Student: The target is a DUF6036 domain-containing protein from Eubacteriales.

Target sequence: MNMDKQALISAFQDMEDFAILKKIDCPPIYLLGGSACIVEGYLDRVTRDIDIIDLHYSANVGRLFRILGEVDYLDIYLTTLAEGYSQRAIRVREIKHIEVYALSVEDIIVTKIGRYSGKDKEDIKELLKKANKETINVLIEDVKKRENISHILKAYFLENVKKFRRDFCV

Starting nanobody, numbered sequentially: QVQLVESGGGLVQAGGSLRLSCAASGILVSANVMAWYRQDPGKQRALVARIGLLGRIRYDDSVKGRFTISRDNAKNTVHLQMNSLKPEDTAVYYCNALDLDVIEQYWGQGTQVTVSS

The two are predicted to dock like this:
Amino acid sequence: MNMDKQALISAFQDMEDFAILKKIDCPPIYLLGGSACIVEGYLDRVTRDIDIIDLHYSANVGRLFRILGEVDYLDIYLTTLAEGYSQRAIRVREIKHIEVYALSVEDIIVTKIGRYSGKDKEDIKELLKKANKETINVLIEDVKKRENISHILKAYFLENVKKFRRDFCV
Amino acid sequence: QVQLVESGGGLVQAGGSLRLSCAASGILVSANVMAWYRQDPGKQRALVARIGLLGRIRYDDSVKGRFTISRDNAKNTVHLQMNSLKPEDTAVYYCNALDLDVIEQYWGQGTQVTVSS
């Protein structure tokens, strides 16, 4: 099912109301990918999946996530994500009880460099209109310094950074 | 067995009012997300109004200020008060329940609302 911003917010609000009634404590949720872009208004589109950083949620919290529909759990080890992302993330204010954050536009761009598909390049073009390029460069260097990341992914990331800088003059 | 039975539809002149009722059995309206949808011929069902587990209400923009959704827990019913009706409100209206514990939806058979000019 494709979800716009209103549908995403509604799903999270249903989830938090259910959590209140069932007395389920949910740790913070960090959105990235298309769902983060939609919620913060970086991109005007719909999404089928909700991408969240895998914080090794319990089975009980997993029951809450069923309310969201299709959830993709993104392993930090397999994600080109700079340290400190949680401090840069933006609170989704419409969701009051459970802490839901969207990654910064700069962090989202850097995660897309990891794969750097044709679709990622299209997204980056639009996202760059709202991003601070100096921040992106800092985050790229921070990802290069990470040791708890897949060696294969880091190698692809380094190559893709060269393509990214050429494609977008960053 | 879950059943939702709509009533209160019919023919009404523009500017008039109707009150739709949805009688539930096999579930509690207080424990489900309850909603009213409308369906035009050849189109997918569209949300008109919903009321969440903790009373959060949402309306489609076209009906805000004219329609009111409510629950009557004692009678296990949900209502849609439809005021200032317009010909474009003509549709089949469906009651919907969403059980968040098992992620299942239940639908009524629908009730026709026809608004003449």

Tutor: All structures and outcomes here are computed predictions, and none has been confirmed by experiment.

Student: The first candidate is G52R, in the nanobody's CDR2. The glycine makes no steady contact with the target. What does arginine do?

Tutor: It is predicted to weaken binding sharply. No reliable bound structure emerges, so there are no contacts to explain why. Possibly another long, positive side chain crowds a loop already carrying R50 and R56.

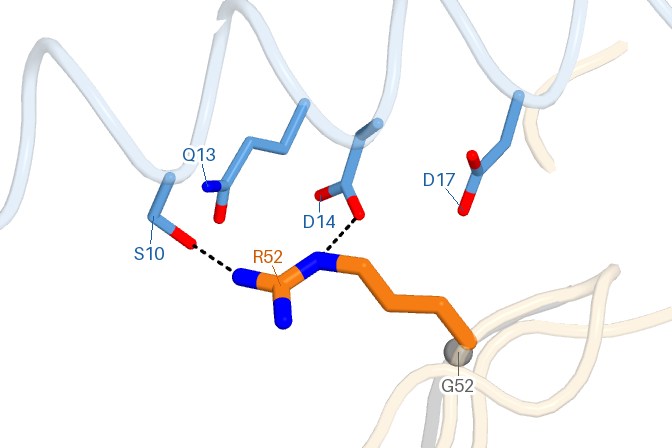
G52R near target S10, Q13, D14 and D17, with the old side chain gray, the new one orange and target residues blue. Only one of the repeated predictions is pictured each time, with dashes for its possible hydrogen bonds; the text counts only contacts that most of the models share.

Student: What about D101E in CDR3? The aspartate rests against target F18 and forms a salt bridge with target R63.

Tutor: Predicted binding is stronger, and this becomes the current lead. Glutamate keeps both contacts and adds a salt bridge to target K22. Its extra methylene probably lets one carboxylate reach both positive groups.

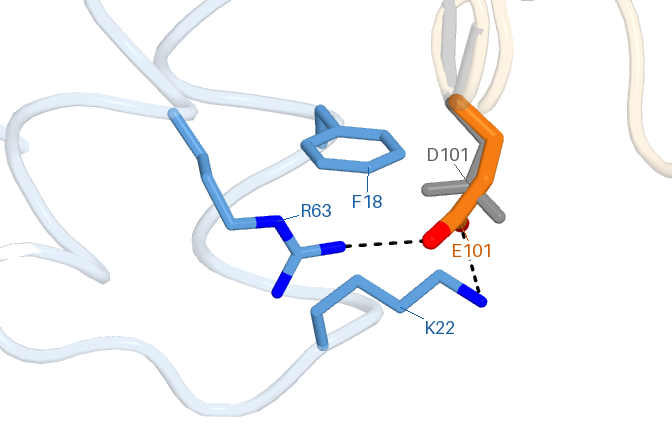
D101E with target F18, K22 and R63.

Student: Next is R50Q/L54R/E101D. R50 pairs with target D14, L54 lies against target D17, I20 and L21, and E101 has the contacts you just described.

Tutor: Together they are predicted to weaken binding greatly, and the complex becomes uncertain. Aspartate at 101 was workable in the starting design, so I suspect the CDR2 edits, which remove a salt bridge and put a charge beside hydrophobic target residues.

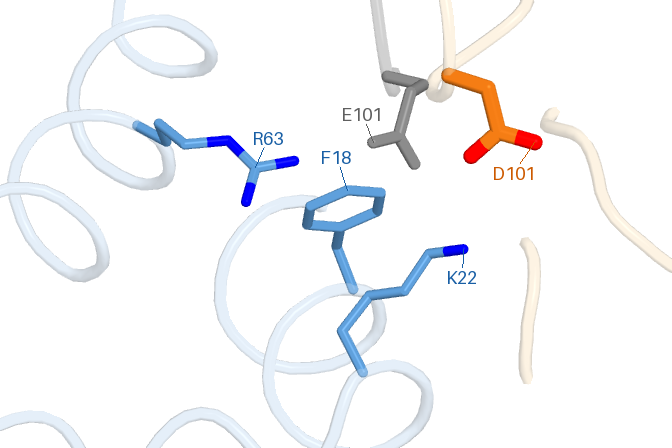
E101D overlaid on the earlier design's pose, with target F18, K22 and R63.

Student: And G52R/R56A/I103V? G52 has no steady partner, R56 touches target Q13 and pairs with E16 and D17, and I103 in CDR3 sits against target R66 and I67.

Tutor: This combination is predicted to strengthen binding, so all three edits enter the current lead. R52 hydrogen-bonds to target Q13, lies along Q13 and D17, and takes over both salt bridges, while A56 makes no steady contact. V103 keeps the isoleucine's partners. The backbone of E101 gains a hydrogen bond to target R66, and L54 loses target L21.

Since G52R alone fared badly, I infer that arginines at 52 and 56 compete for one acidic patch. The valine's contribution cannot be separated out.

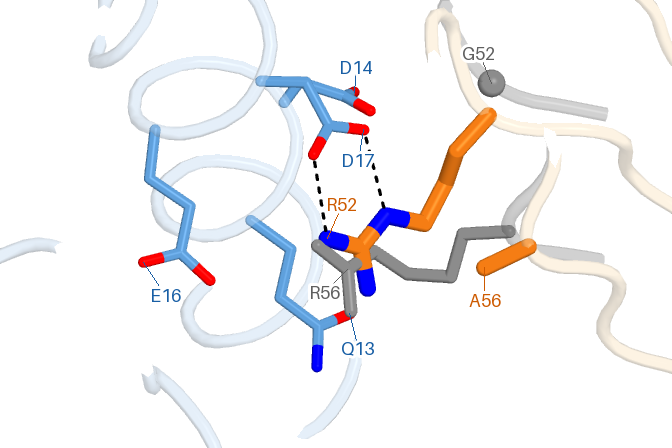
G52R and R56A with target Q13, D14, E16 and D17.

Student: R58, in CDR2, touches target Q6 and hydrogen-bonds to S10. How does R58I fare?

Tutor: Predicted binding is about the same, and the current lead stays. Isoleucine finds no steady partner. R52 also loses its salt bridge to target E16 and its packing against D17, and E101 its backbone bond to target R66. The contacts don't explain why this costs so little, though R58 may simply be peripheral.

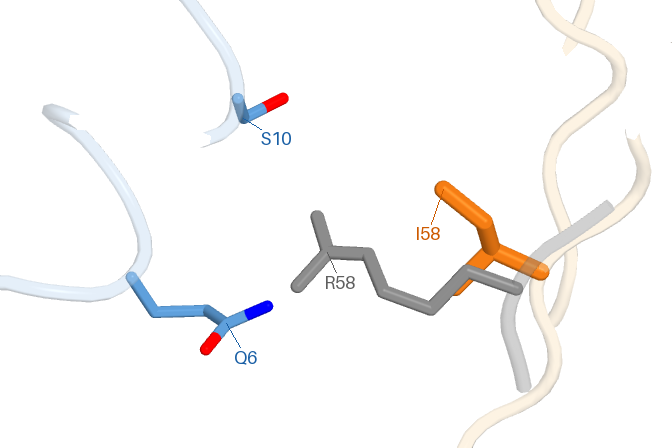
R58I with target Q6 and S10.

Student: Consider V33T/L53F/L100P. V33 in CDR1 only grazes target D14. L53 in CDR2 meets target D17, F18 and L21, and L100 in CDR3 meets target D14, F18 and I67.

Tutor: Predicted binding is far weaker, with no dependable placement of the nanobody. Both leucines contact target F18, so a bulkier ring and a backbone-restricting proline may disturb the same hydrophobic cluster. No single edit can be blamed.

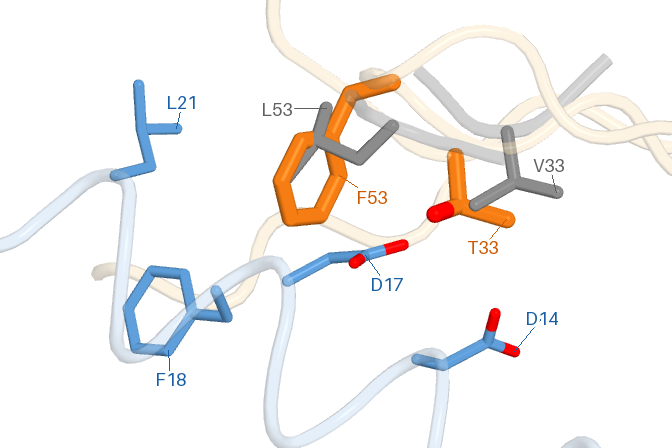
L53F and V33T with target D14, D17, F18 and L21.

Student: What happens with R50K/R52W/L53G? R50 pairs with target D14, R52 engages target Q13, E16 and D17, and L53 covers target D17, F18 and L21.

Tutor: The set is predicted to weaken binding severely, and no convincing complex forms. Lysine keeps its charge, but tryptophan cannot make salt bridges and glycine has no side chain to pack. Those losses plausibly add up.

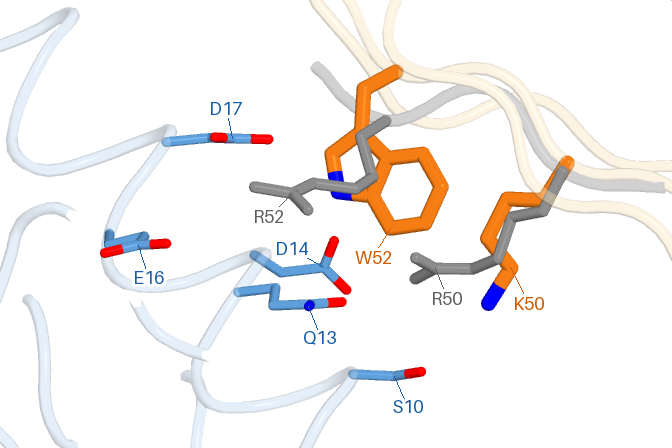
R52W and R50K overlaid on the earlier design's pose, with target S10, Q13, D14, E16 and D17.

Student: How about L100T alone, replacing the leucine that contacts target D14, F18 and I67?

Tutor: Predicted binding is weaker. Of those three, threonine keeps only I67. The nanobody's V102 also loses a backbone hydrogen bond to target R66, although L54 regains target L21. Threonine is probably too short and polar to fill the space beside F18.

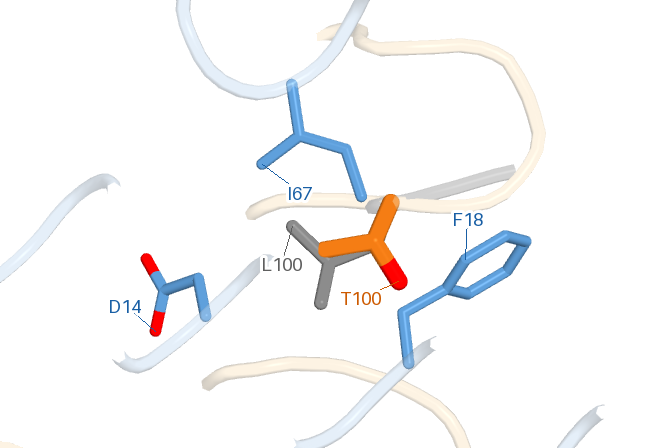
L100T with target D14, F18 and I67.

Student: Now R50Y/R52K/R58L. These arginines contact the target at D14, at Q13, E16 and D17, and at Q6 and S10, respectively.

Tutor: Replacing them is predicted to weaken binding. Y50 lies against target D14 and hydrogen-bonds to it. K52 still touches Q13 but now bonds to S10 and pairs with D14, leaving E16 and D17. L58 only brushes target S10, and the L54 backbone gains a hydrogen bond to target D17. The likely cost is that one lysine now serves an acidic stretch that two arginines covered.

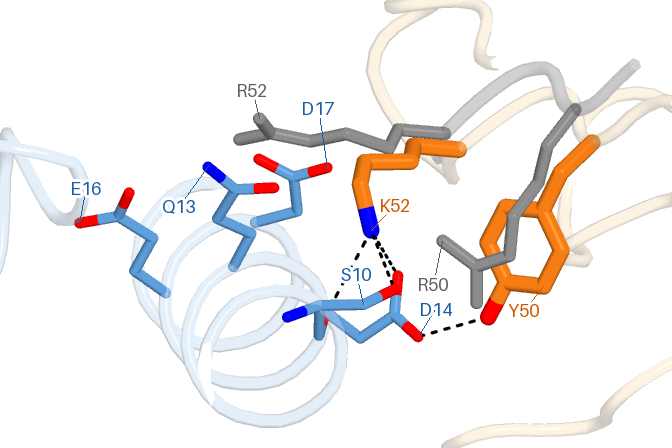
R52K and R50Y with target S10, Q13, D14, E16 and D17.

Student: What of L53F/L100R/V103I? L53 touches target D17, F18 and L21, L100 touches target D14, F18 and I67, and V103 touches target R66 and I67.

Tutor: Binding is predicted to be much weaker, and the nanobody's position is unresolved. Isoleucine at 103 was accommodated earlier, which points toward the leucine edits. Arginine would bring charge between target F18 and I67, and phenylalanine may fit poorly at 53.

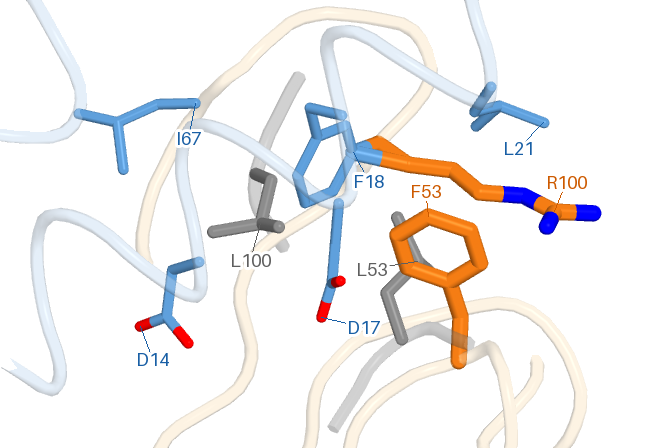
L53F and L100R with target D14, D17, F18, L21 and I67.

Student: Take R58Q, at the arginine that reaches target Q6 and S10. What changes?

Tutor: Predicted binding is essentially unchanged, so the current lead keeps R58. Glutamine hydrogen-bonds to target Q13 instead, and R52 stops packing against target D17. With both a polar and a hydrophobic replacement tolerated, position 58 seems to contribute little.

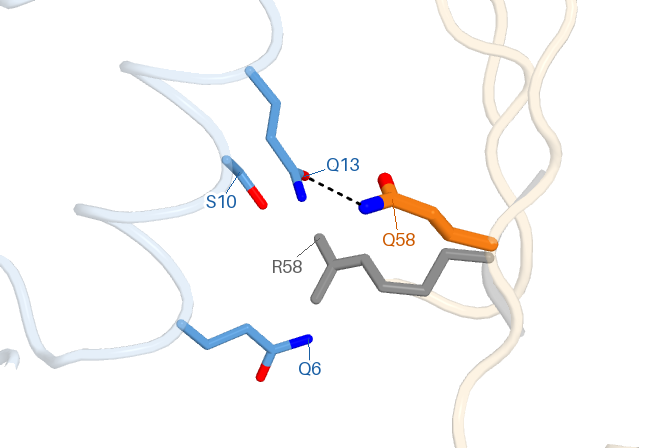
R58Q with target Q6, S10 and Q13.

Student: L98S/L100E/E101Y lies entirely in CDR3. L98 skims target D14, and L100 contacts target D14, F18 and I67. E101 touches target F18, pairs with K22 and R63, and bonds to R66 through its backbone.

Tutor: Predicted binding weakens drastically, leaving no trustworthy structure. Glutamate at 100 would put a negative charge near target D14 and against hydrophobic side chains, while tyrosine at 101 cannot keep the salt bridges. Either might be responsible, and the serine's effect is unknown.

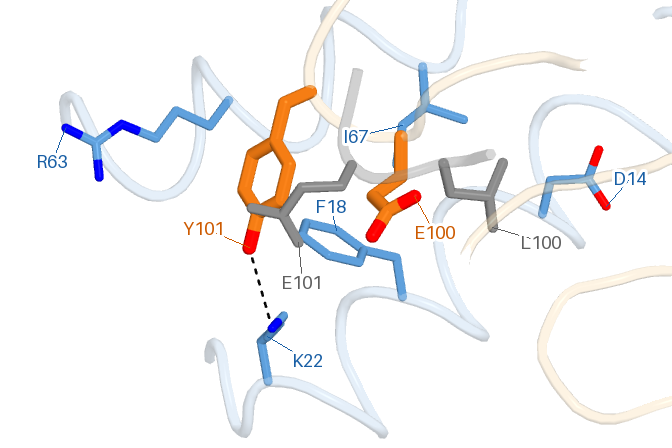
E101Y and L100E with target D14, F18, K22, R63 and I67.

Student: And R52I/L54H/L100I? R52 engages target Q13, E16 and D17, L54 rests on target D17 and I20, and L100 on target D14, F18 and I67.

Tutor: These are predicted to weaken binding by a wide margin, with no clear binding mode. Losing the charge at 52 is a plausible cause. Histidine is also more polar than leucine, and isoleucine branches closer to the backbone, so even that mild-looking swap could matter.

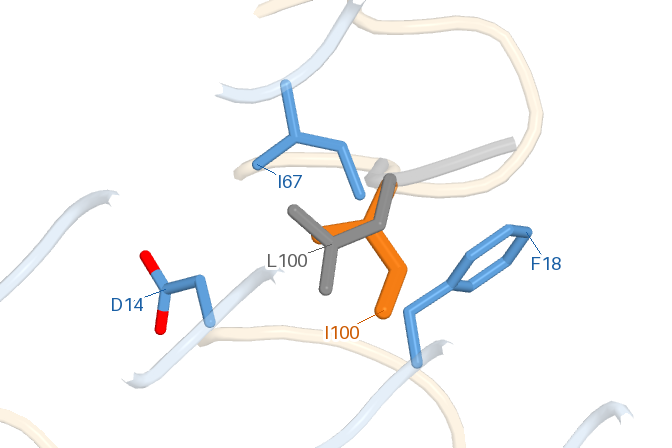
L100I overlaid on the earlier design's pose, with target D14, F18 and I67.

Student: V103 sits against target R66 and I67. What does V103P do?

Tutor: It makes little difference to predicted binding, and valine stays. Proline keeps R66 but loses I67, and the backbone bond from E101 to target R66 disappears. Those contacts appear dispensable, at least with a compact residue here.

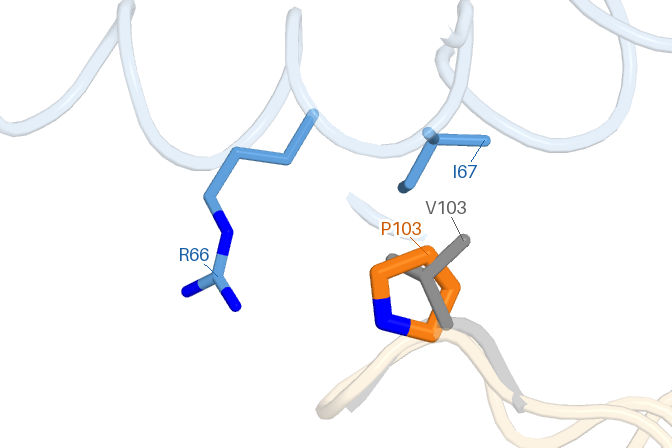
V103P with target R66 and I67.

Student: How does R50K/R52Y/L54R compare? R50 pairs with target D14, R52 contacts target Q13, E16 and D17, and L54 touches target D17 and I20.

Tutor: Its predicted binding is far weaker, and the arrangement of the complex is uncertain. The loop's net charge is unchanged, which suggests that the placement and shape of charged groups matter. An arginine at 54 might also suit target I20 poorly.

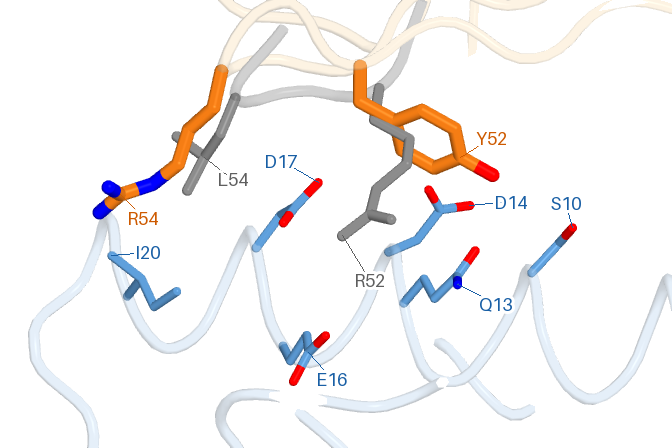
R52Y and L54R overlaid on the earlier design's pose, with target S10, Q13, D14, E16, D17 and I20.

Student: What about L54T/R58Q/V103Y? On the target, L54 touches D17 and I20, R58 touches Q6 and S10, and V103 touches R66 and I67.

Tutor: The trio is predicted to weaken binding substantially. T54 keeps D17 but loses I20, and Q58 bonds to Q13. Y103 keeps both partners and adds a hydrogen bond to the backbone of target R63. Meanwhile, R52 loses its hydrogen bond to target Q13 and its packing against D17, and L53 loses target L21. R58Q alone was neutral, so thinner hydrophobic contact in CDR2, or a shift caused by the bulky tyrosine, is the likelier cause.

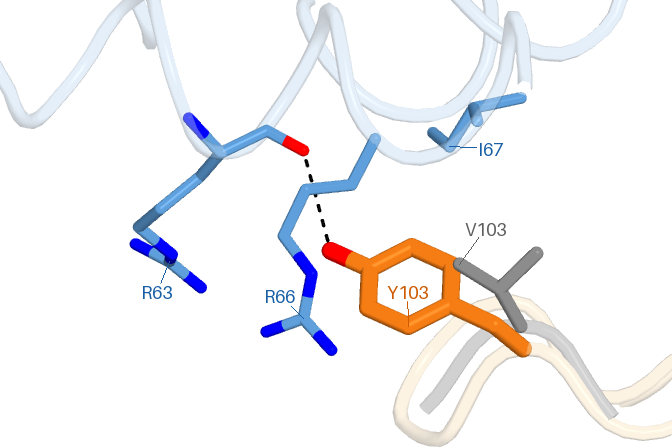
V103Y with target R63, R66 and I67.

Student: Which design comes out best overall?

Tutor: The current lead, carrying G52R/R56A/D101E/I103V, whose predicted binding is far stronger than the starting design's.

Its sequence is: QVQLVESGGGLVQAGGSLRLSCAASGILVSANVMAWYRQDPGKQRALVARIRLLGAIRYDDSVKGRFTISRDNAKNTVHLQMNSLKPEDTAVYYCNALDLEVVEQYWGQGTQVTVSS

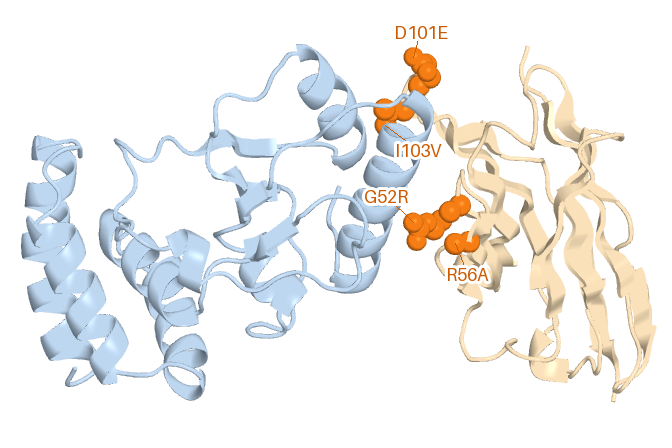
The whole final complex, with the target pale blue, the binder pale orange and side chains that differ from the start as orange spheres.

Student: So what does this target want from a binder?

Tutor: The predictions favor hydrophobic packing flanked by matched charges on the target's helices. In CDR2, they favor R50 facing target D14, and R52 facing target Q13, E16 and D17, with alanine at 56. In CDR3, they favor glutamate at 101, long enough to reach both target K22 and R63.

Between these, the favored design has leucines at 53, 54 and 100 covering target F18, I20, L21 and I67. Only L100 was changed in isolation, so the case for the other two, and for R50, rests on combined edits. Position 58 is permissive, and 103 accepts valine or proline.

The predictions argue against arginines at both 52 and 56, against giving up the salt bridges to the acidic helix, and against shorter, polar or charged replacements for the three leucines.